Scientist: This site on FlgN, a flagellar protein from Spirochaetota, mixes exposed hydrophobic side chains with charged ones along several helices and a loop. How does a minibinder cover the greasy parts while accommodating the charges?

The target is: MVPDNTTLFTINASYQSLVTLFEKMNDITSEKKDTIISGDWGKLTEIVSSQNELKIHLEKEEHTIASLGGNSISDQKISIQKNRIKQLIKQYREAETINIRLLKDSLYLAKLKANKIFKIPFDDETYSPVHTKKNEAIGRSGPIMFDQLI

The starting binder is: MITWEDFAKIVMEDVEDDDTISEESLRRLYRYARLFYDAYIKANIKDEKEREAYLKLILKGAKEVVLLGYLVDKTRGIKRKILKAFGVEFDDDD

The predicted pose of the binder on its target:
């Protein structure tokens, strides 16, 4: 099916916007790693907020493409953009997997330090997030127990 | 002596309002921090400047744990709908 020129223009613009948004996401995600290593938690808060704002824009652009049937269009330019986006998503997920591991390690060390300051032993078996969505970081196991400081 | 309101403001300073950290958990942390301060710091340290320095360390430690817990929770993946739309494989847990 061949959409009219106005619809095709909008679909192409949305795919290009997604390429740009995922490129920005990868840049911020790379900066996130350095920020975790340096321990700048204030800056890390800004980075995480920016990542989540970018995700809102990504969802909006994908919704636009889906609503116009753009996912089923046979077009060389769109196919190139889709492949680029796929690569950018894979790159982002690989980088963020490392980041969440580093951040969980940082949390564990922070809890050990707080335990020594408070001089209260903590039990790392009972802490769990109360509200866990499927795509949220729930990988808290073992030593990272926020409520155990209490 | 720090109040609950001052404790919560300092510890949650960089955390946006959400339901990631329950008020019950935060009040429990406050009670332990207050108990530690009253039972150990005040009992063993007479100098007010030194007491204040220890209070700041307690608050800094509590703030760091709370903030990092929040940031772990807010490090979220991309929705499955988008992964599927671009042919990126995913777990059932994603």
């Amino acid at each position: 099916m061949v959409p009219d020129n106005t619809t095709l223009f909008t679909i192409n613009a949305s795919y290009q916007s997604l390429v740009t948004l995922f490129e920005k996401m990868n840049d911020i995600t790379s900066e996130k790693k350095d920020t975790i290593i340096s321990g700048d938690w204030g800056k890390l808060t800004e980075i995480v907020s920016s990542q989540n704002e970018l995700k809102i824009h990504l969802e909006k652009e994908e919704h636009t493409i889906a609503s116009l049937g753009g996912n089923s269009i046979s077009d060389q330019k769109i196919s190139i953009q889709k492949n680029r986006i796929k690569q950018l998503i894979k790159q982002y997920r690989e980088a963020e997997t490392i980041n969440i591991r580093l951040l969980k390690d940082s949390l564990y060390l922070a809890k050990l330090k707080a335990n020594k300051i408070f001089k209260i032993p903590f039990d790392d078996e009972t802490y769990s997030p109360v509200h866990t969505k499927k795509n949220e970081a729930i990988g808290r196991s073992g030593p990272i127990m926020f409520d155990q400081l209490i | 002596m720090i109040t609950w309101e001052d404790f919560a403001k300092i510890v949650m300073e960089d955390v946006e309002d959400d339901d990631t950290i329950s008020e019950e958990s935060l009040r429990r942390l406050y009670r332990y921090a207050r108990l530690f301060y009253d039972a150990y710091i005040k009992a063993n340290i007479k100098d007010e400047k030194e007491r204040e320095a220890y209070l700041k360390l307690i608050l800094k430690g509590a703030k760091e744990v709370v903030l990092l817990g929040y940031l772990v929770d807010k490090t979220r993946g991309i929705k499955r709908k988008i992964l599927k739309a671009f042919g990126v494989e995913f777990d059932d847990d994603d």

Colleague: It lays its third helix along the target's helices, with its second helix near the loop. All structures and binding changes here are computed predictions, not measurements.

Scientist: What is the net effect of editing the binder with A33S, I82K and F86M?

Colleague: A predicted loss in binding. Binder Lys82 forms a salt bridge with target Glu59 but leaves Leu58, and Met86 loses the ring's packing against target Ile85 and Ile89. Position 33 makes no steady contact, so reduced hydrophobic packing is the likely cause.

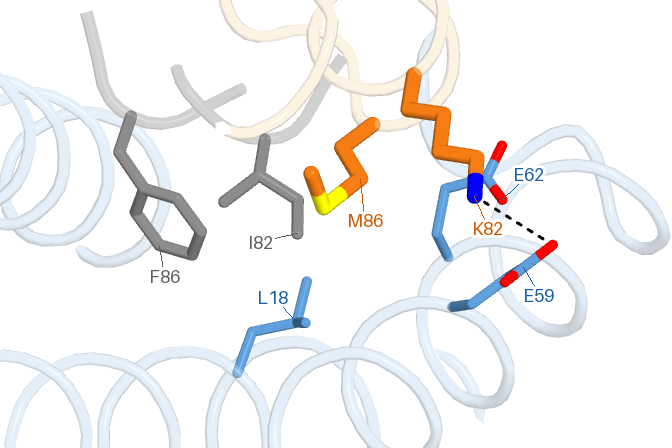
F86M and I82K near target Leu18, Glu59 and Glu62, with the old binder laid onto the new pose, old side chains gray, new ones orange and target residues blue. These views use one predicted model apiece and draw its polar contacts as dashes; the text follows the consensus of the predictions, so the two can differ.

Scientist: Before I order E64Y, L71K and K81Y, do they hurt binding?

Colleague: Yes, predicted binding suffers badly. No reliable pose emerges, so the new contacts are unknown. Binder Leu71 lay against target Leu44, Thr45 and Val48, where burying a charge could be costly, but the other edits also remove salt bridges to target Lys113 and Glu62.

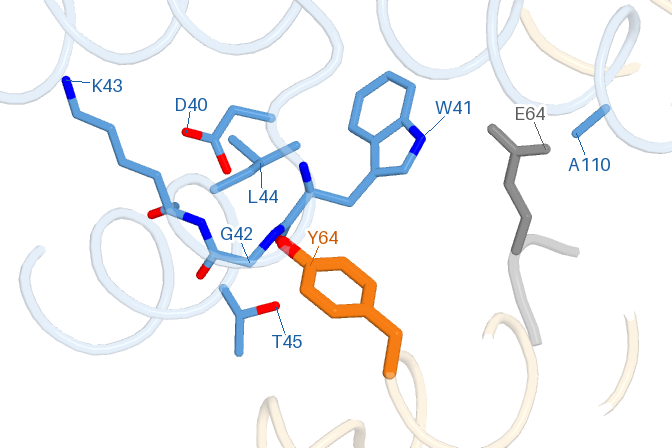
E64Y laid onto the earlier pose, near target Trp41, Leu44 and Ala110.

Scientist: Do A33G, E64L and L83I improve binding, or are they a liability?

Colleague: Neither; they are predicted to be neutral. Binder Leu64 still meets target Trp41 and Ala110 without the Lys113 salt bridge, suggesting that bridge is dispensable. Binder Ile83 keeps the contact with target Arg93.

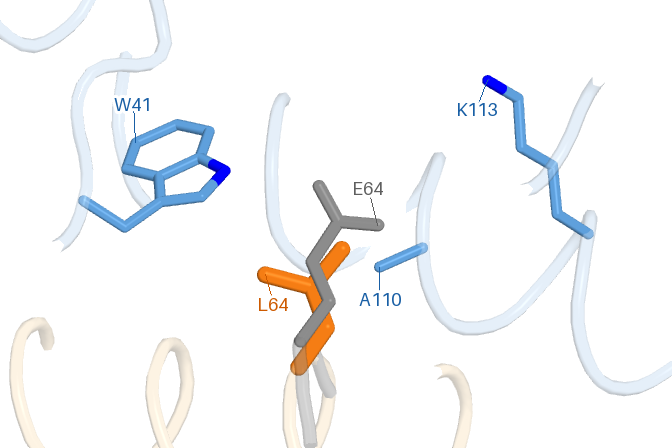
E64L beside target Trp41, Ala110 and Lys113.

Scientist: Any binding benefit from L26Q, Y40F and G69A?

Colleague: Yes, a large predicted benefit, and this becomes the working design. Binder Ala69 rests against target Leu107, which glycine only grazed. The pose shifts, bringing binder Tyr32 to target Lys111 and Phe122. Alanine may fill a gap and steady the helix, though the other two edits could contribute without any steady target contact.

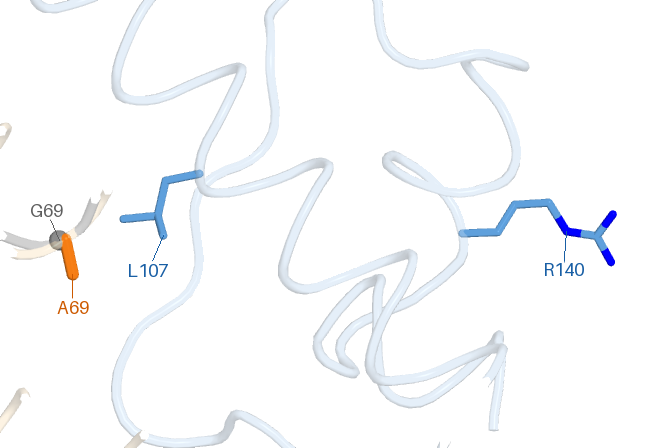
G69A with target Leu107 and Arg140.

Scientist: Up, down or flat: how do L68I and A85P affect binding?

Colleague: Flat, in the model. Binder Ile68 keeps target Trp41, Ser106 and Leu107 and adds Leu103. Binder Pro85 meets target Asn71; proline may be tolerated because the helix is nearly at its end.

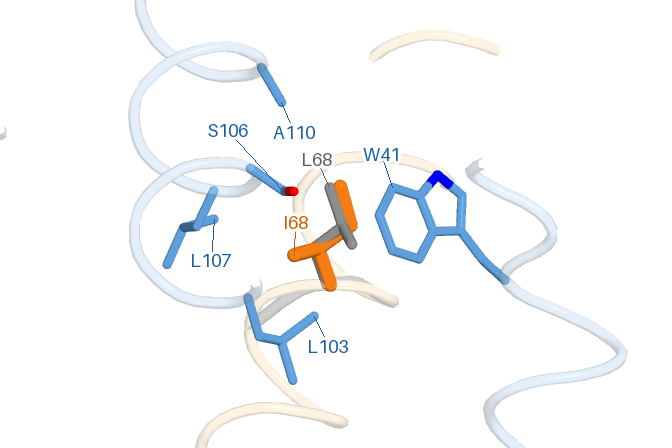
L68I among target Trp41, Leu103, Ser106 and Leu107.

Scientist: Does the variant with L57F, L68F and V88M gain or lose affinity?

Colleague: It loses predicted affinity. Binder Phe57 adds target Ile117, Phe68 adds target Ala110, and Met88 trades target Arg93 for Lys90. Those contacts don't explain the loss, though the larger side chains may fit awkwardly.

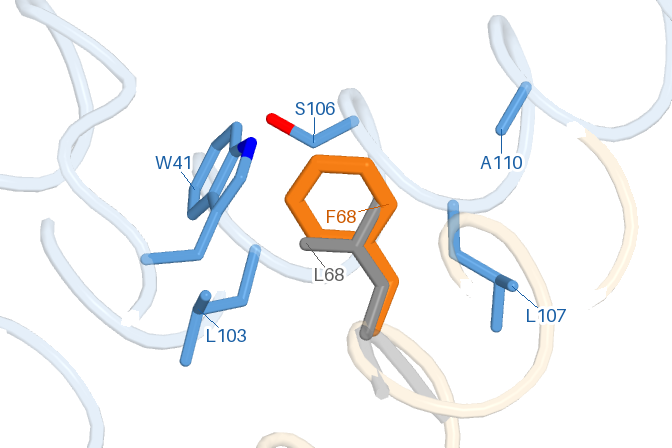
L68F among target Trp41, Ser106, Leu107 and Ala110.

Scientist: What is the net effect of L67I, G87E and E89D?

Colleague: None is predicted. Binder Ile67 sits against target Trp41 as leucine did. Backbone hydrogen bonds to target Lys86 and Arg93 disappear, perhaps offset by a salt bridge from binder Asp92 to that arginine.

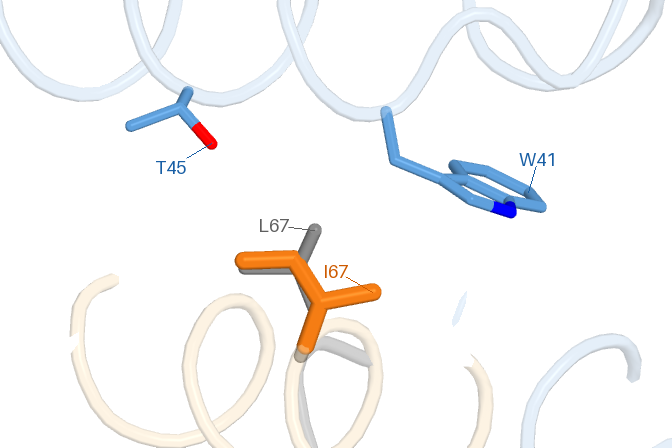
L67I beside target Trp41 and Thr45.

Scientist: Before D17F and K74Q go on the order sheet, do they hurt?

Colleague: No, they help predicted binding, and this becomes the working design. Binder Gln74 stays against target Val48 but loses a backbone hydrogen bond to Asn52, while Phe17 has no steady contact. In the shifted pose, binder Asp18 hydrogen-bonds to target Asn52 and binder Asp19 pairs with target Lys55. The benefit may be indirect, and neither edit can claim it alone.

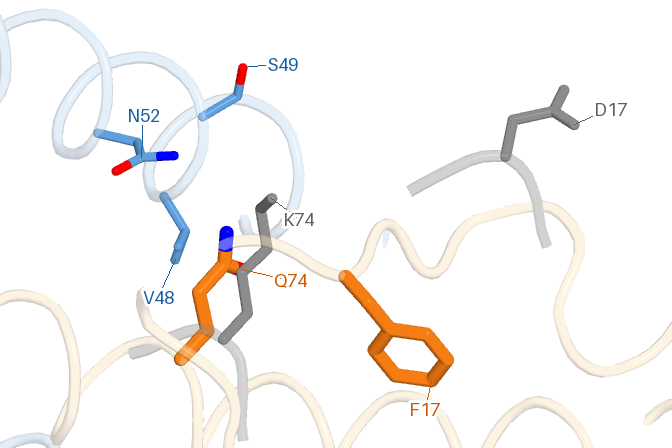
K74Q and D17F with target Val48, Ser49 and Asn52.

Scientist: Are L35K and I78Q an improvement or a liability?

Colleague: Neither, by prediction. Binder Lys35 still lies on target Ile120 and Phe122, plausibly using its hydrocarbon stem, and hydrogen-bonds to the Pro121 backbone. Binder Gln78 gains a hydrogen bond to target Gln51 but leaves Asn52. New polar bonds may merely repay the cost of shedding water.

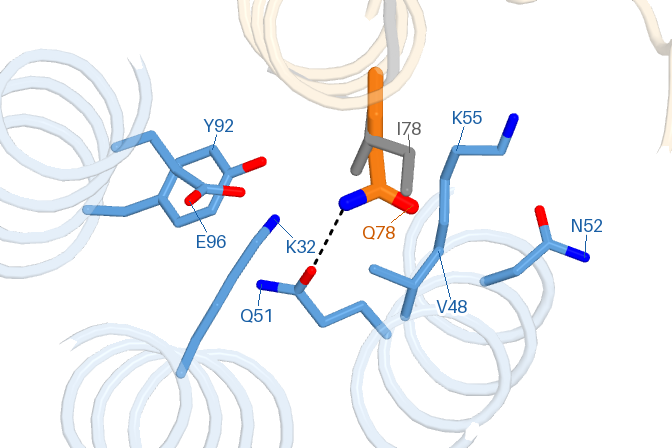
I78Q near target Gln51, Asn52 and Lys55.

Scientist: Any benefit from F36H, L68A and I82T?

Colleague: None; they are a predicted liability. Binder His36 keeps target Ile120 but loses Ala114, Phe118 and Phe122. Binder Ala68 loses target Ser106, and Thr82 moves from target Phe22, Lys55, Leu58 and Tyr92 to two glutamates. Each edit removes hydrophobic surface, so any could be responsible.

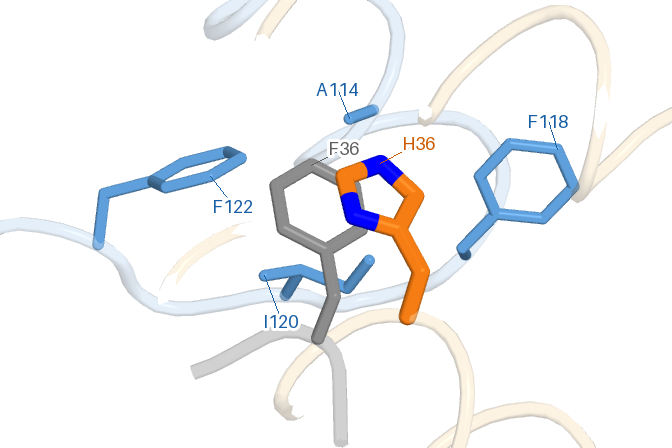
F36H with target Ala114, Phe118, Ile120 and Phe122.

Scientist: Up, down or flat for R28M, A69V and A85V?

Colleague: Flat, as computed. Binder Val69 keeps target Leu107, Val85 settles against target Glu62, and Met28 gives up only a glancing contact with target Asp124. Alanine seems to be enough at position 69.

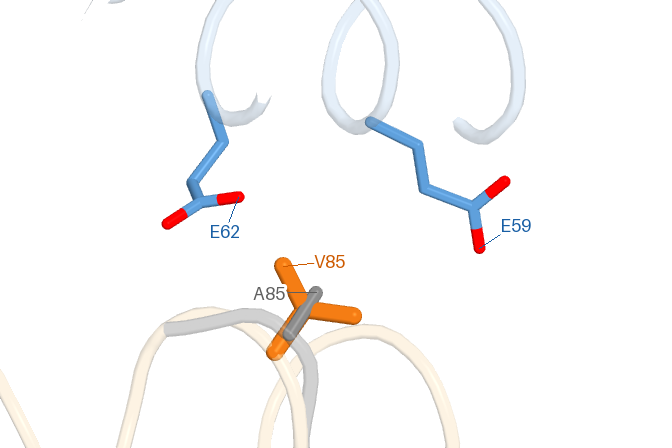
A85V beside target Glu59 and Glu62.

Scientist: Does the variant with E64A and D91R gain or lose affinity?

Colleague: It is predicted to lose affinity. Binder Ala64 exchanges target Ala110 and Lys113 for Leu149. Binder Arg91 replaces a salt bridge with a like charge beside target Arg93, although it hydrogen-bonds to Thr97. Repulsion is a plausible cause, since an earlier variant tolerates losing the Lys113 bridge.

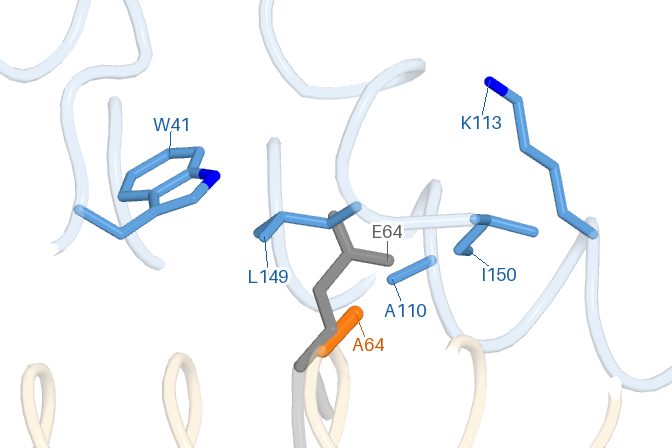
E64A with target Ala110, Lys113 and Leu149.

Scientist: What net effect do F36Y and E64K have?

Colleague: No net effect is expected. Binder Tyr36 retains target Ala114, Phe118, Ile120 and Phe122, as a similar ring might. Binder Lys64 loses the salt bridge and only brushes target Trp41 and Ala110, again suggesting a permissive position.

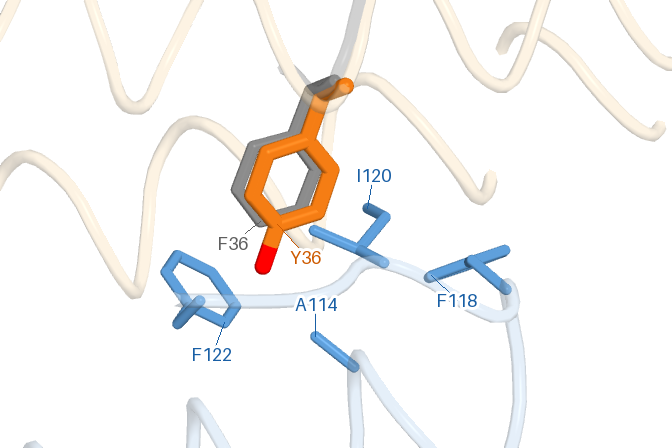
F36Y against target Ala114, Phe118, Ile120 and Phe122.

Scientist: If I order L68V, V72L and F90L, does binding suffer?

Colleague: No, the prediction is essentially neutral. Binder Val68 keeps leucine's partners, Leu72 adds target Ile100 to Leu103 and Lys104, and position 90 still only skims target Arg93. These aliphatic swaps apparently preserve the fit.

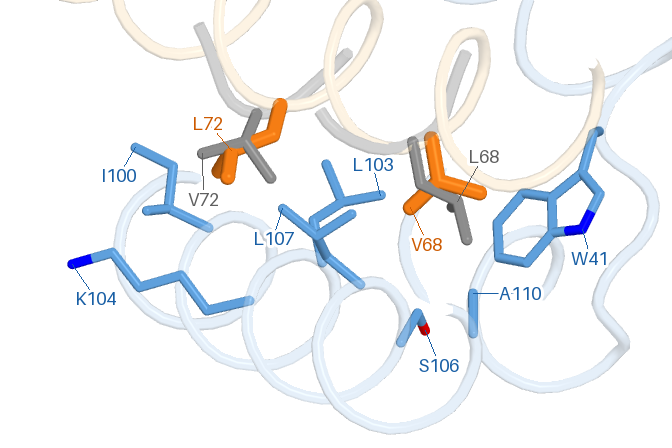
L68V and V72L along target Trp41, Ile100, Leu103 and Leu107.

Scientist: Do A39S, L57I and D94E improve binding or weaken it?

Colleague: Neither, in the model. Binder Ser39 adds a hydrogen bond to the backbone of target Phe118, Ile57 keeps touching that residue, and Glu94 preserves the salt bridge to target Arg93. The chemistry changes little.

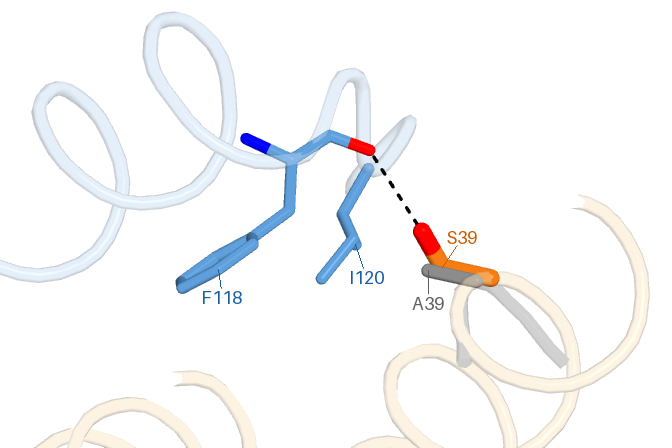
A39S beside target Phe118 and Ile120.

Scientist: Any binding benefit from N44G, Q74K and R76K?

Colleague: None; predicted binding falls. Binder Lys74 keeps target Val48, Lys76 trades packing against target Ile100 for a backbone hydrogen bond to Lys55, and Gly44 has no steady contact. Binder Asp18 and Asp19 lose their partners, but that also happens in the neutral variant containing A69V. Restoring Lys74 may undo the earlier gain, though it isn't isolated.

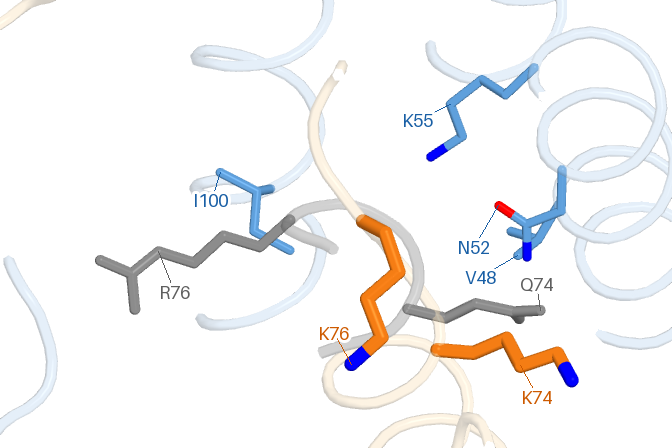
R76K and Q74K with target Val48, Asn52, Lys55 and Ile100.

Scientist: Up, down or flat with R28L, R76H and L83M?

Colleague: Predicted binding stays flat. Binder His76 keeps target Ile100 and hydrogen-bonds to Lys104, Met83 adds target Ile89, and Leu28 has no steady partner. These gains may balance the contacts lost by binder Asp18 and Asp19.

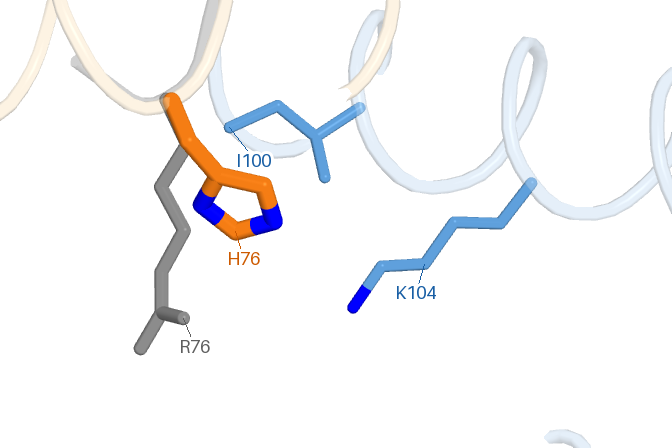
R76H beside target Ile100 and Lys104.

Scientist: Does the variant with L35F and D91E gain or lose affinity?

Colleague: Neither; modelled affinity is about the same. Binder Phe35 covers target Ile120 and Phe122 as leucine did. Binder Glu91 loses the salt bridge to target Arg93, suggesting that losing this pair matters less than placing a positive charge there.

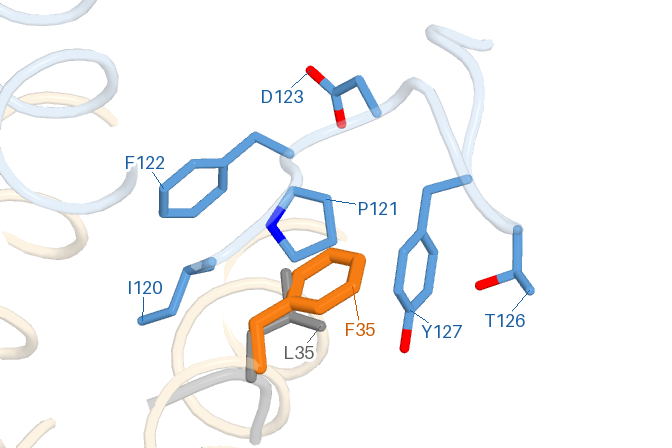
L35F near target Ile120, Pro121 and Phe122.

Scientist: Which design comes out best overall?

Colleague: The working design carrying L26Q, Y40F, G69A, D17F and K74Q. It is predicted to bind far better than the start, with a confidently modelled interface.

Its sequence is: MITWEDFAKIVMEDVEFDDTISEESQRRLYRYARLFYDAFIKANIKDEKEREAYLKLILKGAKEVVLLAYLVDQTRGIKRKILKAFGVEFDDDD

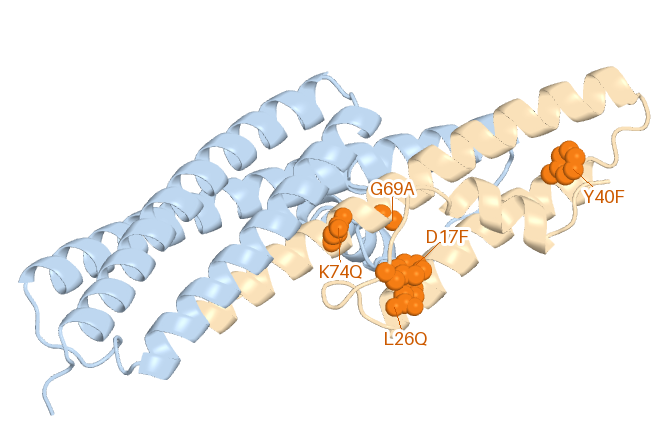
The final complex, with the target pale blue, the binder pale orange and side chains that differ from the start as orange spheres.

Scientist: So what does this target want from a binder?

Colleague: The predictions favor an aliphatic stripe at binder positions 68, 69, 71 and 72, facing target Trp41, Leu44, Leu103 and Leu107. At one end, binder Ile82 and Phe86 cover target Phe22 and Leu58. At the other, binder Tyr32 and a phenylalanine or tyrosine at 36 meet the loop around target Phe122. They also favor glutamine over lysine at binder position 74 and an acidic tail near target Arg93, while positions 35 and 64 accept varied chemistry.

They argue against polar residues at binder positions 71 and 82, replacing the ring at 86, histidine at 36, alanine or phenylalanine at 68, and arginine at 91. Because the edits come in groups, each preference remains an inference.